# Mutating a minibinder against a Rothia DUF805 protein

The target is a DUF805 domain-containing protein from Rothia.

Target sequence: MTDPRTPGPVPAGPLEATRRMFAQTFDYSGRASRSEFWWPTLIFGAAAVACDLAARHYDKVKHPEAYTRPSKLMTIYPLVDSPQPGEEETPEQKAARKKHLKRAELTALAASAPLMLAVSAPSMSLWVRRMHDINLSGHWLWLNAVPVLGGVGTLAACVLPSNPKGARFDR

Starting binder: SFFDHVYLYKIYPFLYYYIDDEYDELIEKAKKAGDKEKEENYERERQEALDELFIIIMILMALL

Predicted starting complex, target first:
Amino acid sequence: MTDPRTPGPVPAGPLEATRRMFAQTFDYSGRASRSEFWWPTLIFGAAAVACDLAARHYDKVKHPEAYTRPSKLMTIYPLVDSPQPGEEETPEQKAARKKHLKRAELTALAASAPLMLAVSAPSMSLWVRRMHDINLSGHWLWLNAVPVLGGVGTLAACVLPSNPKGARFDR
Amino acid sequence: SFFDHVYLYKIYPFLYYYIDDEYDELIEKAKKAGDKEKEENYERERQEALDELFIIIMILMALL
């Protein structure tokens, strides 16, 4: 049960970090190394971006009438047509554009939903274990609840080394 | 978690504008019909729905 080591948790490669994340989904004690945290963050972050892009390209294929304006960005990240500067829209044209915008966003949200549901609980426990390792356990609620601070906290969790005081969270 | 918060950050504006747009259509129809009572009711309902959305999102941000 107890970890005899004082310096910190064992580092992990991408496969092992992913395995630990899901195996320890409900484990809010102990510590996670920075490699154990940042590999899943990178992998599932990249997967989330891929889902969003795939959904937007799918919407472009299914509804090409909404994606008629050429641009280099349009090739990478499809955007529903918007009025050019100085271009007037009738109420009917505006309503149609809003319909296409809502559909495109819903498609992207729906495509990402299975991934986000799958990683929600595992990532929360991993976050807590990572905060233990850098000795910030009293702050994980605040860092999680405040949007901008959540991003800063994620960056810190990716790079900060183990804090010897985090050993108090070993089981 | 960070992933949950990013996803909620994408969901909130979508739902906000979805609700706002639906009520704009209802209000426009009530204005064309000259029905000021419906117009005022829809304005109140829109604000109530947007307030409820904000509260739900804030609760989810705190929990997830």

Every structure and binding outcome here is a computed prediction, and none comes from an experiment.

## 1. Y7F+F14Y+I56T

Judge the binder mutant Y7F+F14Y+I56T: does binding drop?

Prediction: No, it holds about steady. Without its hydroxyl, binder residue 7 loses a hydrogen bond to the target's Leu109 backbone, but its ring still lies against Leu109, Ala113 and Met116 and trades Ser112 for Leu117. Binder Tyr14 keeps target Lys102 and Leu106 while letting go of Glu105 and Leu109. Residue 56 has no lasting contact either way. The starting design remains the incumbent.

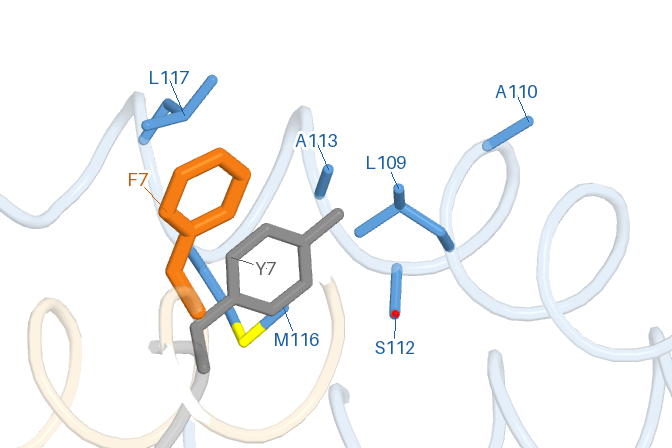
Y7F beside target Leu109, Ala113, Met116 and Leu117, with the old side chain gray, the new one orange and target residues blue. Each close-up shows one of several predicted models, with close polar atoms joined by dashes; the description keeps to bonds found in a majority of the models.

## 2. Y7M+K10Y+F14Q

What does Y7M+K10Y+F14Q do to binding?

Prediction: It weakens binding, and the mutant cannot be placed reliably. It gives up the aromatic rings at 7 and 14, both resting on target Leu109, and the charge that pairs binder Lys10 with target Asp52. Any of these losses could be responsible. The incumbent stays.

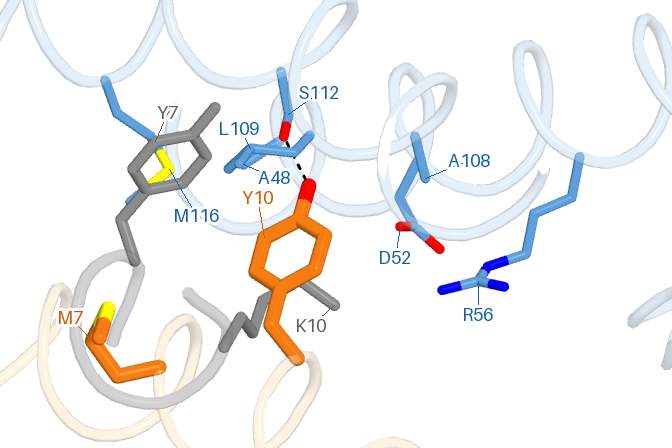
Y7M and K10Y near target Asp52, Arg56, Leu109 and Met116.

## 3. D4H

Does the D4H mutant still hold onto the target as well as before?

Prediction: No, it holds on less well and is set aside. Binder Asp4 hydrogen-bonds to target Ser120. A bulkier histidine ring may be unable to reproduce that geometry, though the mutant's bound position is too uncertain to tell.

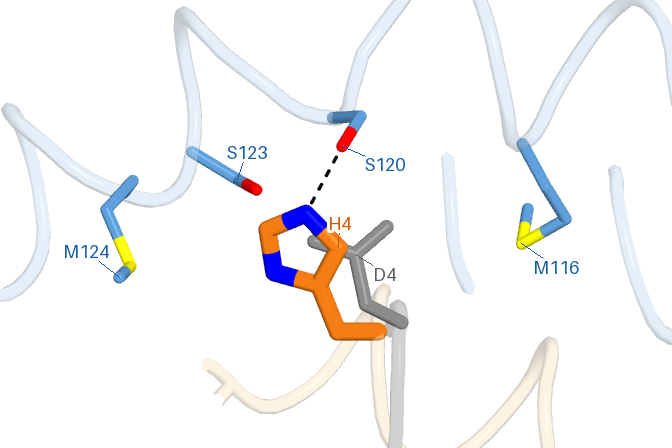
D4H near target Ser120, Ser123 and Met124.

## 4. L64H

How does L64H alter the way the binder recognises the target?

Prediction: Recognition worsens, with no clear binding mode, so Leu64 stays. This terminal binder residue makes a backbone hydrogen bond with target Asn144. Histidine has the same backbone, so that contact does not explain the loss.

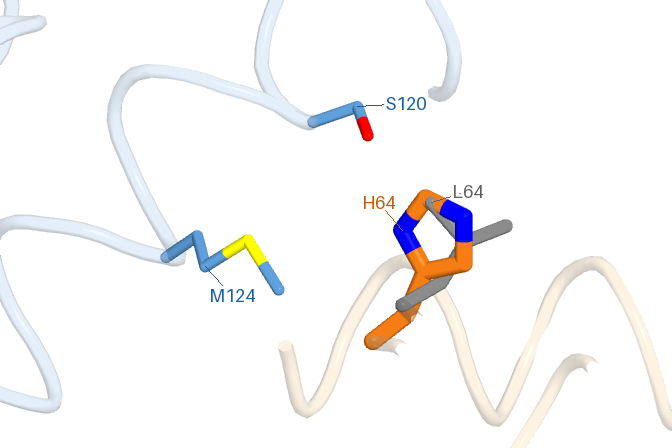
L64H beside target Ser120 and Met124.

## 5. F2G+D24H+A62G

Does F2G+D24H+A62G weaken binding?

Prediction: Yes, it does, and the docking becomes uncertain. The original residues only graze the target: Phe2 around Asn144 and Thr154, Asp24 at Lys98, and Ala62 at Ala145. A flexible glycine in each binder helix may loosen the fold, and losing a negative charge near a lysine could also hurt. The incumbent stands.

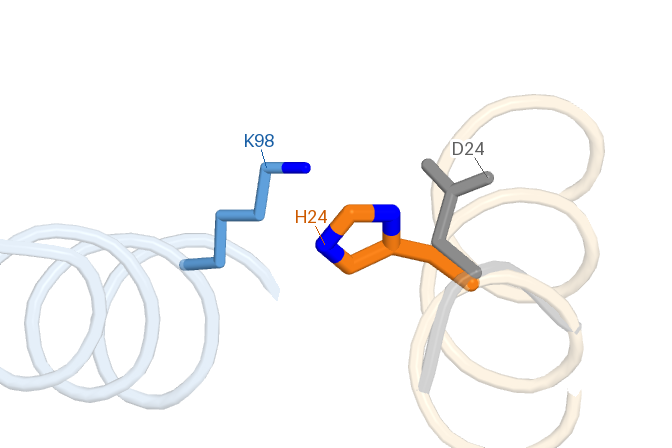
D24H near target Lys98, with the mutant laid onto the incumbent's pose.

## 6. H5S+Y7M+Y18E

Judge the H5S+Y7M+Y18E mutant: does binding drop?

Prediction: Yes, it drops, and no dependable complex emerges. In the incumbent, His5 hydrogen-bonds to the target's Asn144 backbone, Tyr7 covers the patch around target Ala113, and Tyr18 leans on target Lys102. All three rings go at once, so the blame cannot be divided. None of these mutations is kept.

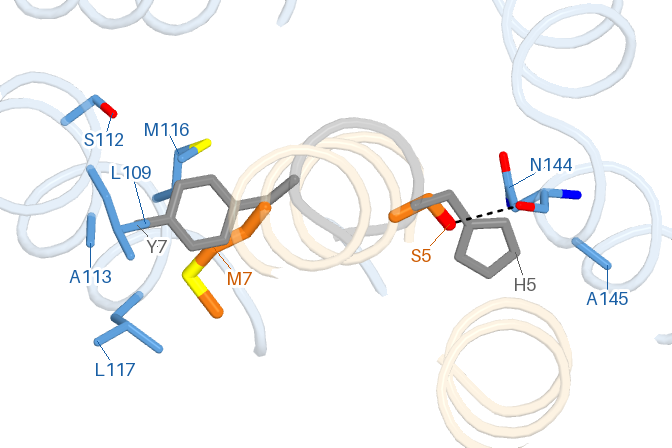
Y7M and H5S with target Leu109, Ala113, Met116, Asn144 and Ala145.

## 7. D4N+Y7F+D21Y

Does the D4N+Y7F+D21Y mutant hold onto the target as well as the incumbent?

Prediction: Yes, and even better. Binder Asn4, close to aspartate in shape, keeps the hydrogen bond to target Ser120, while Phe7 sits on the target's nonpolar Leu109, Ala113, Met116 and Leu117. Binder residue 21 gives up salt bridges to target Lys98 and Lys102, but as tyrosine it lies against both and Lys99 too. Lysine's long hydrocarbon stem can make a good partner for a ring.

Nearby, binder Asp20 and Asp24 settle against target Lys98, and Asp24 gains a salt bridge to target Lys94. No single mutation can take the credit, and all three enter the new incumbent.

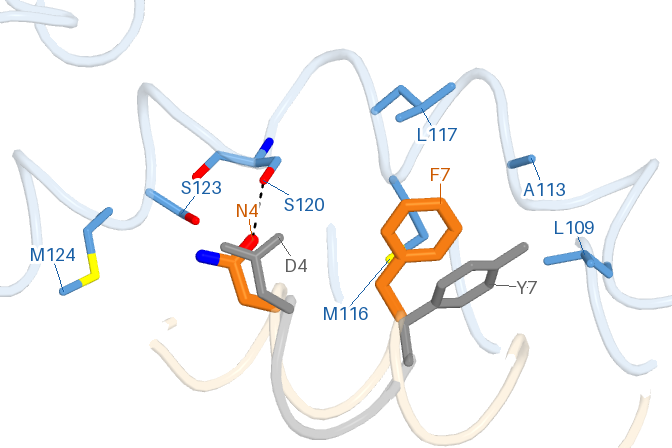
Y7F and D4N with target Leu109, Ala113, Met116, Leu117 and Ser120.

## 8. F7N+P13N+D20I

What does F7N+P13N+D20I do to binding?

Prediction: It weakens binding sharply, leaving no trustworthy placement. Asn7 offers a polar amide to a greasy target patch, and Ile20 cannot keep the salt bridge to target Lys98. Both are plausible costs, while the effect of replacing binder Pro13, which touches target Glu105, is unclear. The incumbent stays.

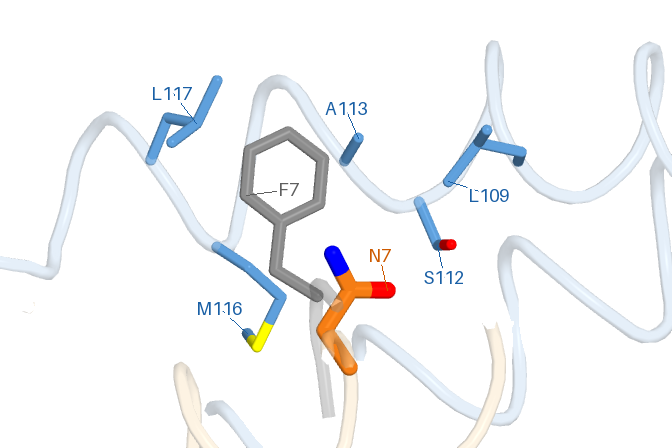
F7N among target Leu109, Ala113, Met116 and Leu117.

## 9. F3L

How does F3L alter the way the binder recognises the target?

Prediction: Recognition improves. Binder Phe3 touches target Thr41, Phe44, Gly45, Val119 and Ser123, whereas Leu3 keeps only Phe44 and Ser123. Binder Phe2 now reaches Thr41, and Asn4 adds a hydrogen bond to the target's Ser120 backbone, although Ser1 loses target Met124 and Phe7 loses target Leu109. The smaller side chain may let this end of the helix seat more comfortably. F3L joins the incumbent.

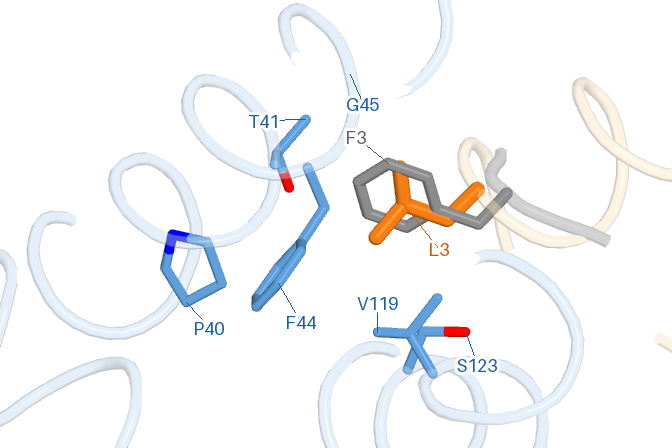
F3L among target Thr41, Phe44, Gly45, Val119 and Ser123.

## 10. F14A

Does F14A weaken binding?

Prediction: Yes, it does. Alanine still touches target Glu105, Leu106 and Leu109, but a methyl group presumably buries much less surface than a ring. Distant contacts vanish too: binder Ser1, Asp24 and Ala62 lose links to target Asn144, Lys94 and Ala145, respectively. Phe14 is retained.

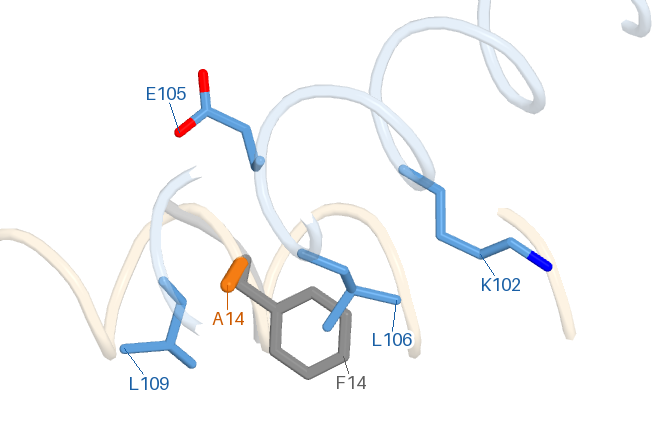
F14A beside target Lys102, Glu105, Leu106 and Leu109.

## 11. F2H+Y21T+L64S

Judge the F2H+Y21T+L64S mutant: does binding drop?

Prediction: Yes, it drops steeply, and the binding mode is unresolved. Binder Phe2 rests on target Thr41 and Thr154, Tyr21 lies along the target's lysines, and Leu64 just brushes target Met124 and Asn144. Smaller, polar replacements probably sacrifice packing, though their separate effects are unknown. The incumbent stands.

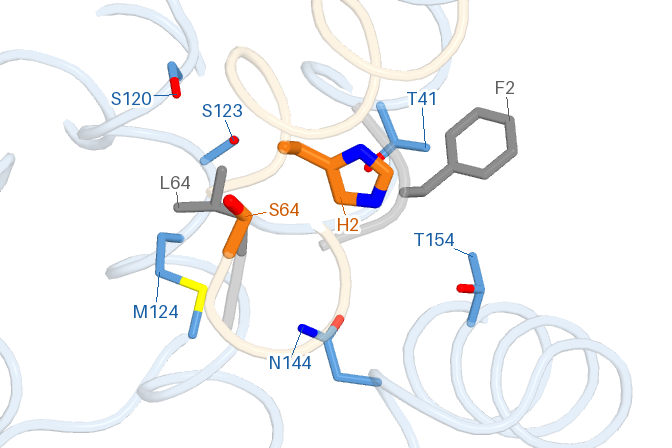
F2H and L64S near target Thr41, Met124, Asn144 and Thr154, overlaid on the incumbent's pose.

## 12. F7P+E22Q+M61W

What does F7P+E22Q+M61W do to binding?

Prediction: It weakens binding greatly, with no convincing complex. Proline removes binder Phe7's ring from target Ala113, Met116 and Leu117 and may distort the helix. Gln22 lacks the charge for a salt bridge to target Lys102, and Trp61 adds bulk where methionine skims target Asn144. Each could contribute, and none is kept.

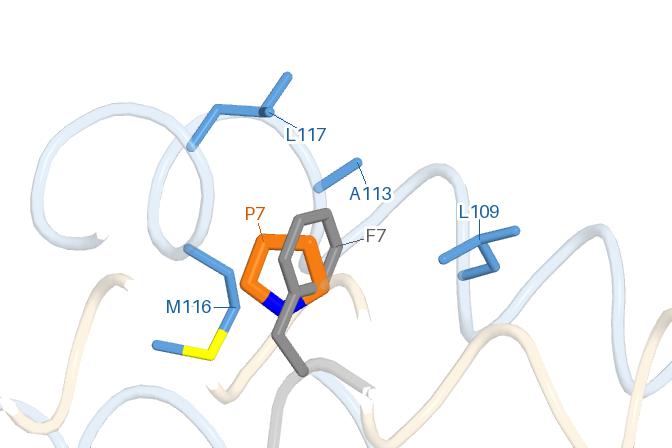
F7P near target Leu109, Ala113, Met116 and Leu117, overlaid on the incumbent's pose.

## 13. L3Y+F14L+A62M

Does the L3Y+F14L+A62M mutant still hold on as well as before?

Prediction: No, it holds on far less well, and its position is uncertain. Tyr3 restores a large ring where leucine outperforms phenylalanine, Leu14 shrinks a side chain that meets target Leu106 and Leu109, and Met62 may crowd target Asn144 and Ala145. These possible causes cannot be separated. The incumbent stays.

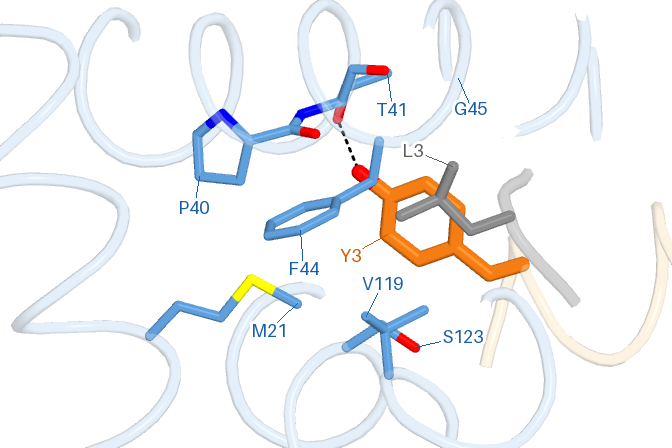
L3Y among target Thr41, Phe44, Val119 and Ser123.

## 14. Y21R

How does Y21R alter recognition of the target?

Prediction: Recognition becomes much worse, so Tyr21 stays. Its ring lies against target Lys98, Lys99 and Lys102, and arginine would bring another positive charge into that cluster. Repulsion is a likely reason, although there is no reliable model of the mutant complex to show it.

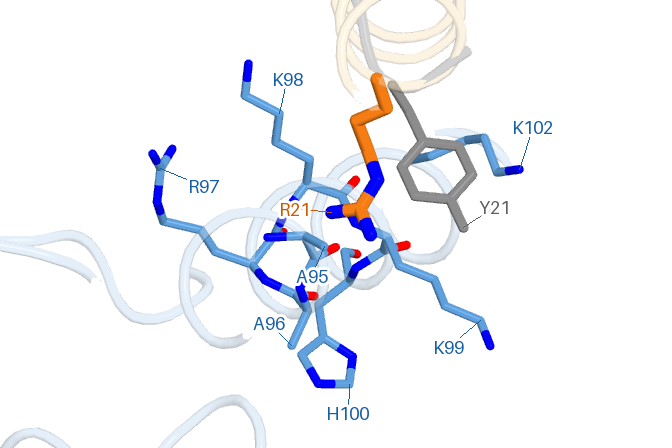
Y21R near target Lys98, Lys99 and Lys102, overlaid on the incumbent's pose.

## 15. K10Y

Does K10Y weaken binding?

Prediction: Yes, severely, and the mutant finds no well-defined fit. Binder Lys10 forms a salt bridge with target Asp52 and touches Ser112. Tyrosine cannot supply the charge, and its ring may fit poorly. Tested alone here, the mutation suggests that this ion pair matters. Lys10 is retained.

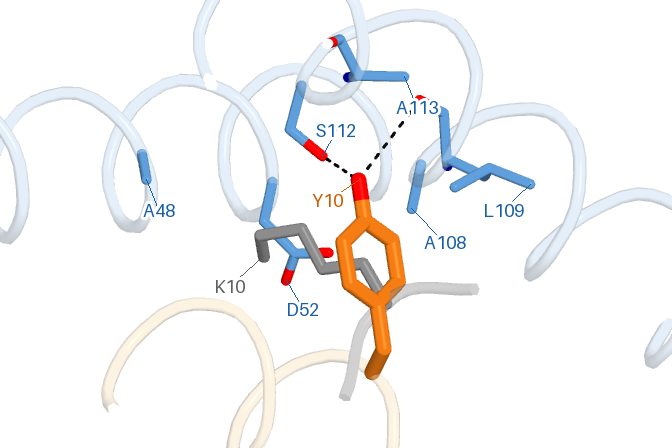
K10Y near target Asp52, Leu109 and Ser112.

## 16. S1Y+F7V+I11V

Judge the S1Y+F7V+I11V mutant: does binding drop?

Prediction: Yes, it falls a long way, with no credible docking. Little binder Ser1 hydrogen-bonds to target Ser123 and tucks against Trp127, where tyrosine may be too large. The valines also trim nonpolar surface from binder Phe7 and Ile11, the latter only lightly touching target Leu109. The incumbent stands.

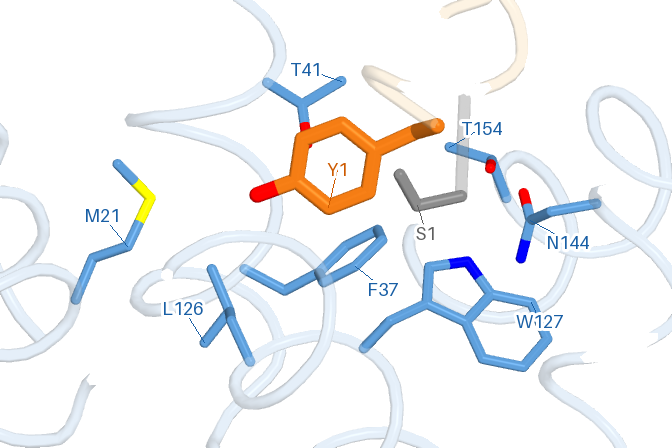
S1Y near target Thr41, Trp127 and Asn144.

## 17. P13K

What does P13K do to binding?

Prediction: It strengthens binding. Binder Lys13 keeps proline's contact with target Glu105 and adds a salt bridge to it, which apparently outweighs the like charge of nearby target Arg56. Removing a proline may also steady the helix. Binder Phe7 and Ile11 gain packing against target Leu109, while Phe2 loses target Thr41. P13K joins the incumbent.

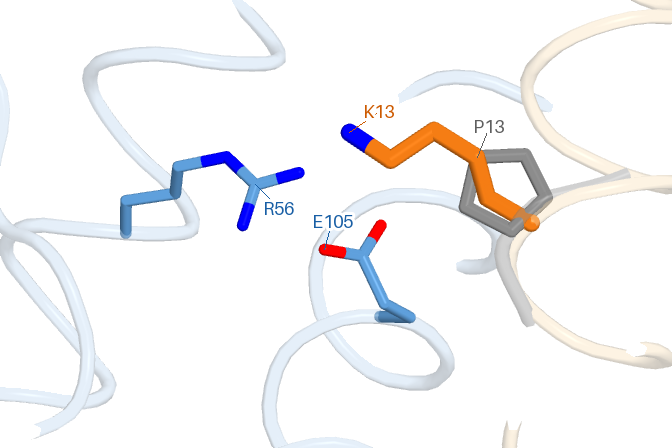
P13K beside target Arg56 and Glu105.

## What this target wants from a binder

The best design overall carries F3L+D4N+Y7F+P13K+D21Y. It is predicted to bind far better than the starting design, with a confidently modelled interface.

Final binder: SFLNHVFLYKIYKFLYYYIDYEYDELIEKAKKAGDKEKEENYERERQEALDELFIIIMILMALL

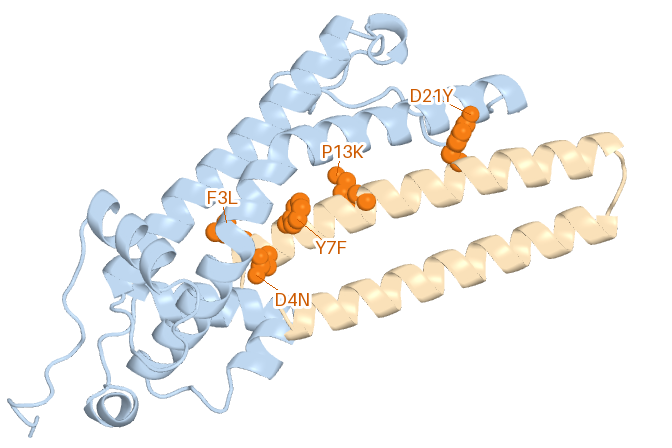
The whole final complex, with the target pale blue, the binder pale orange and side chains that differ from the start as orange spheres.

The predictions favor a first helix whose chemistry changes along its length. At its tip, they favor modest side chains: Ser1 against target Ser123, leucine over phenylalanine at 3 beside target Phe44, and a compact hydrogen-bonding residue such as Asn4 for target Ser120. Binder His5 and the second helix's backbone at 61 and 62 engage target Asn144.

In the middle, they favor aromatic rings at binder positions 7 and 14, covering the target's nonpolar stripe from Leu106 to Leu117, and lysines at 10 and 13 to pair with target Asp52 and Glu105. Farther along, binder Tyr21 and the acidic Asp20, Asp24 and Glu28 suit the target's lysine-rich stretch from Lys94 to Lys102. The case for Asn4, Phe7 and Tyr21 over the starting residues rests on their joint introduction.

Single mutations argue against histidine at binder positions 4 or 64, alanine at 14 and, most strongly, tyrosine at 10 or arginine at 21. Combined mutants suggest, less firmly, that the predictions also favor keeping a ring at 7 and avoiding extra bulk at 1 and 62.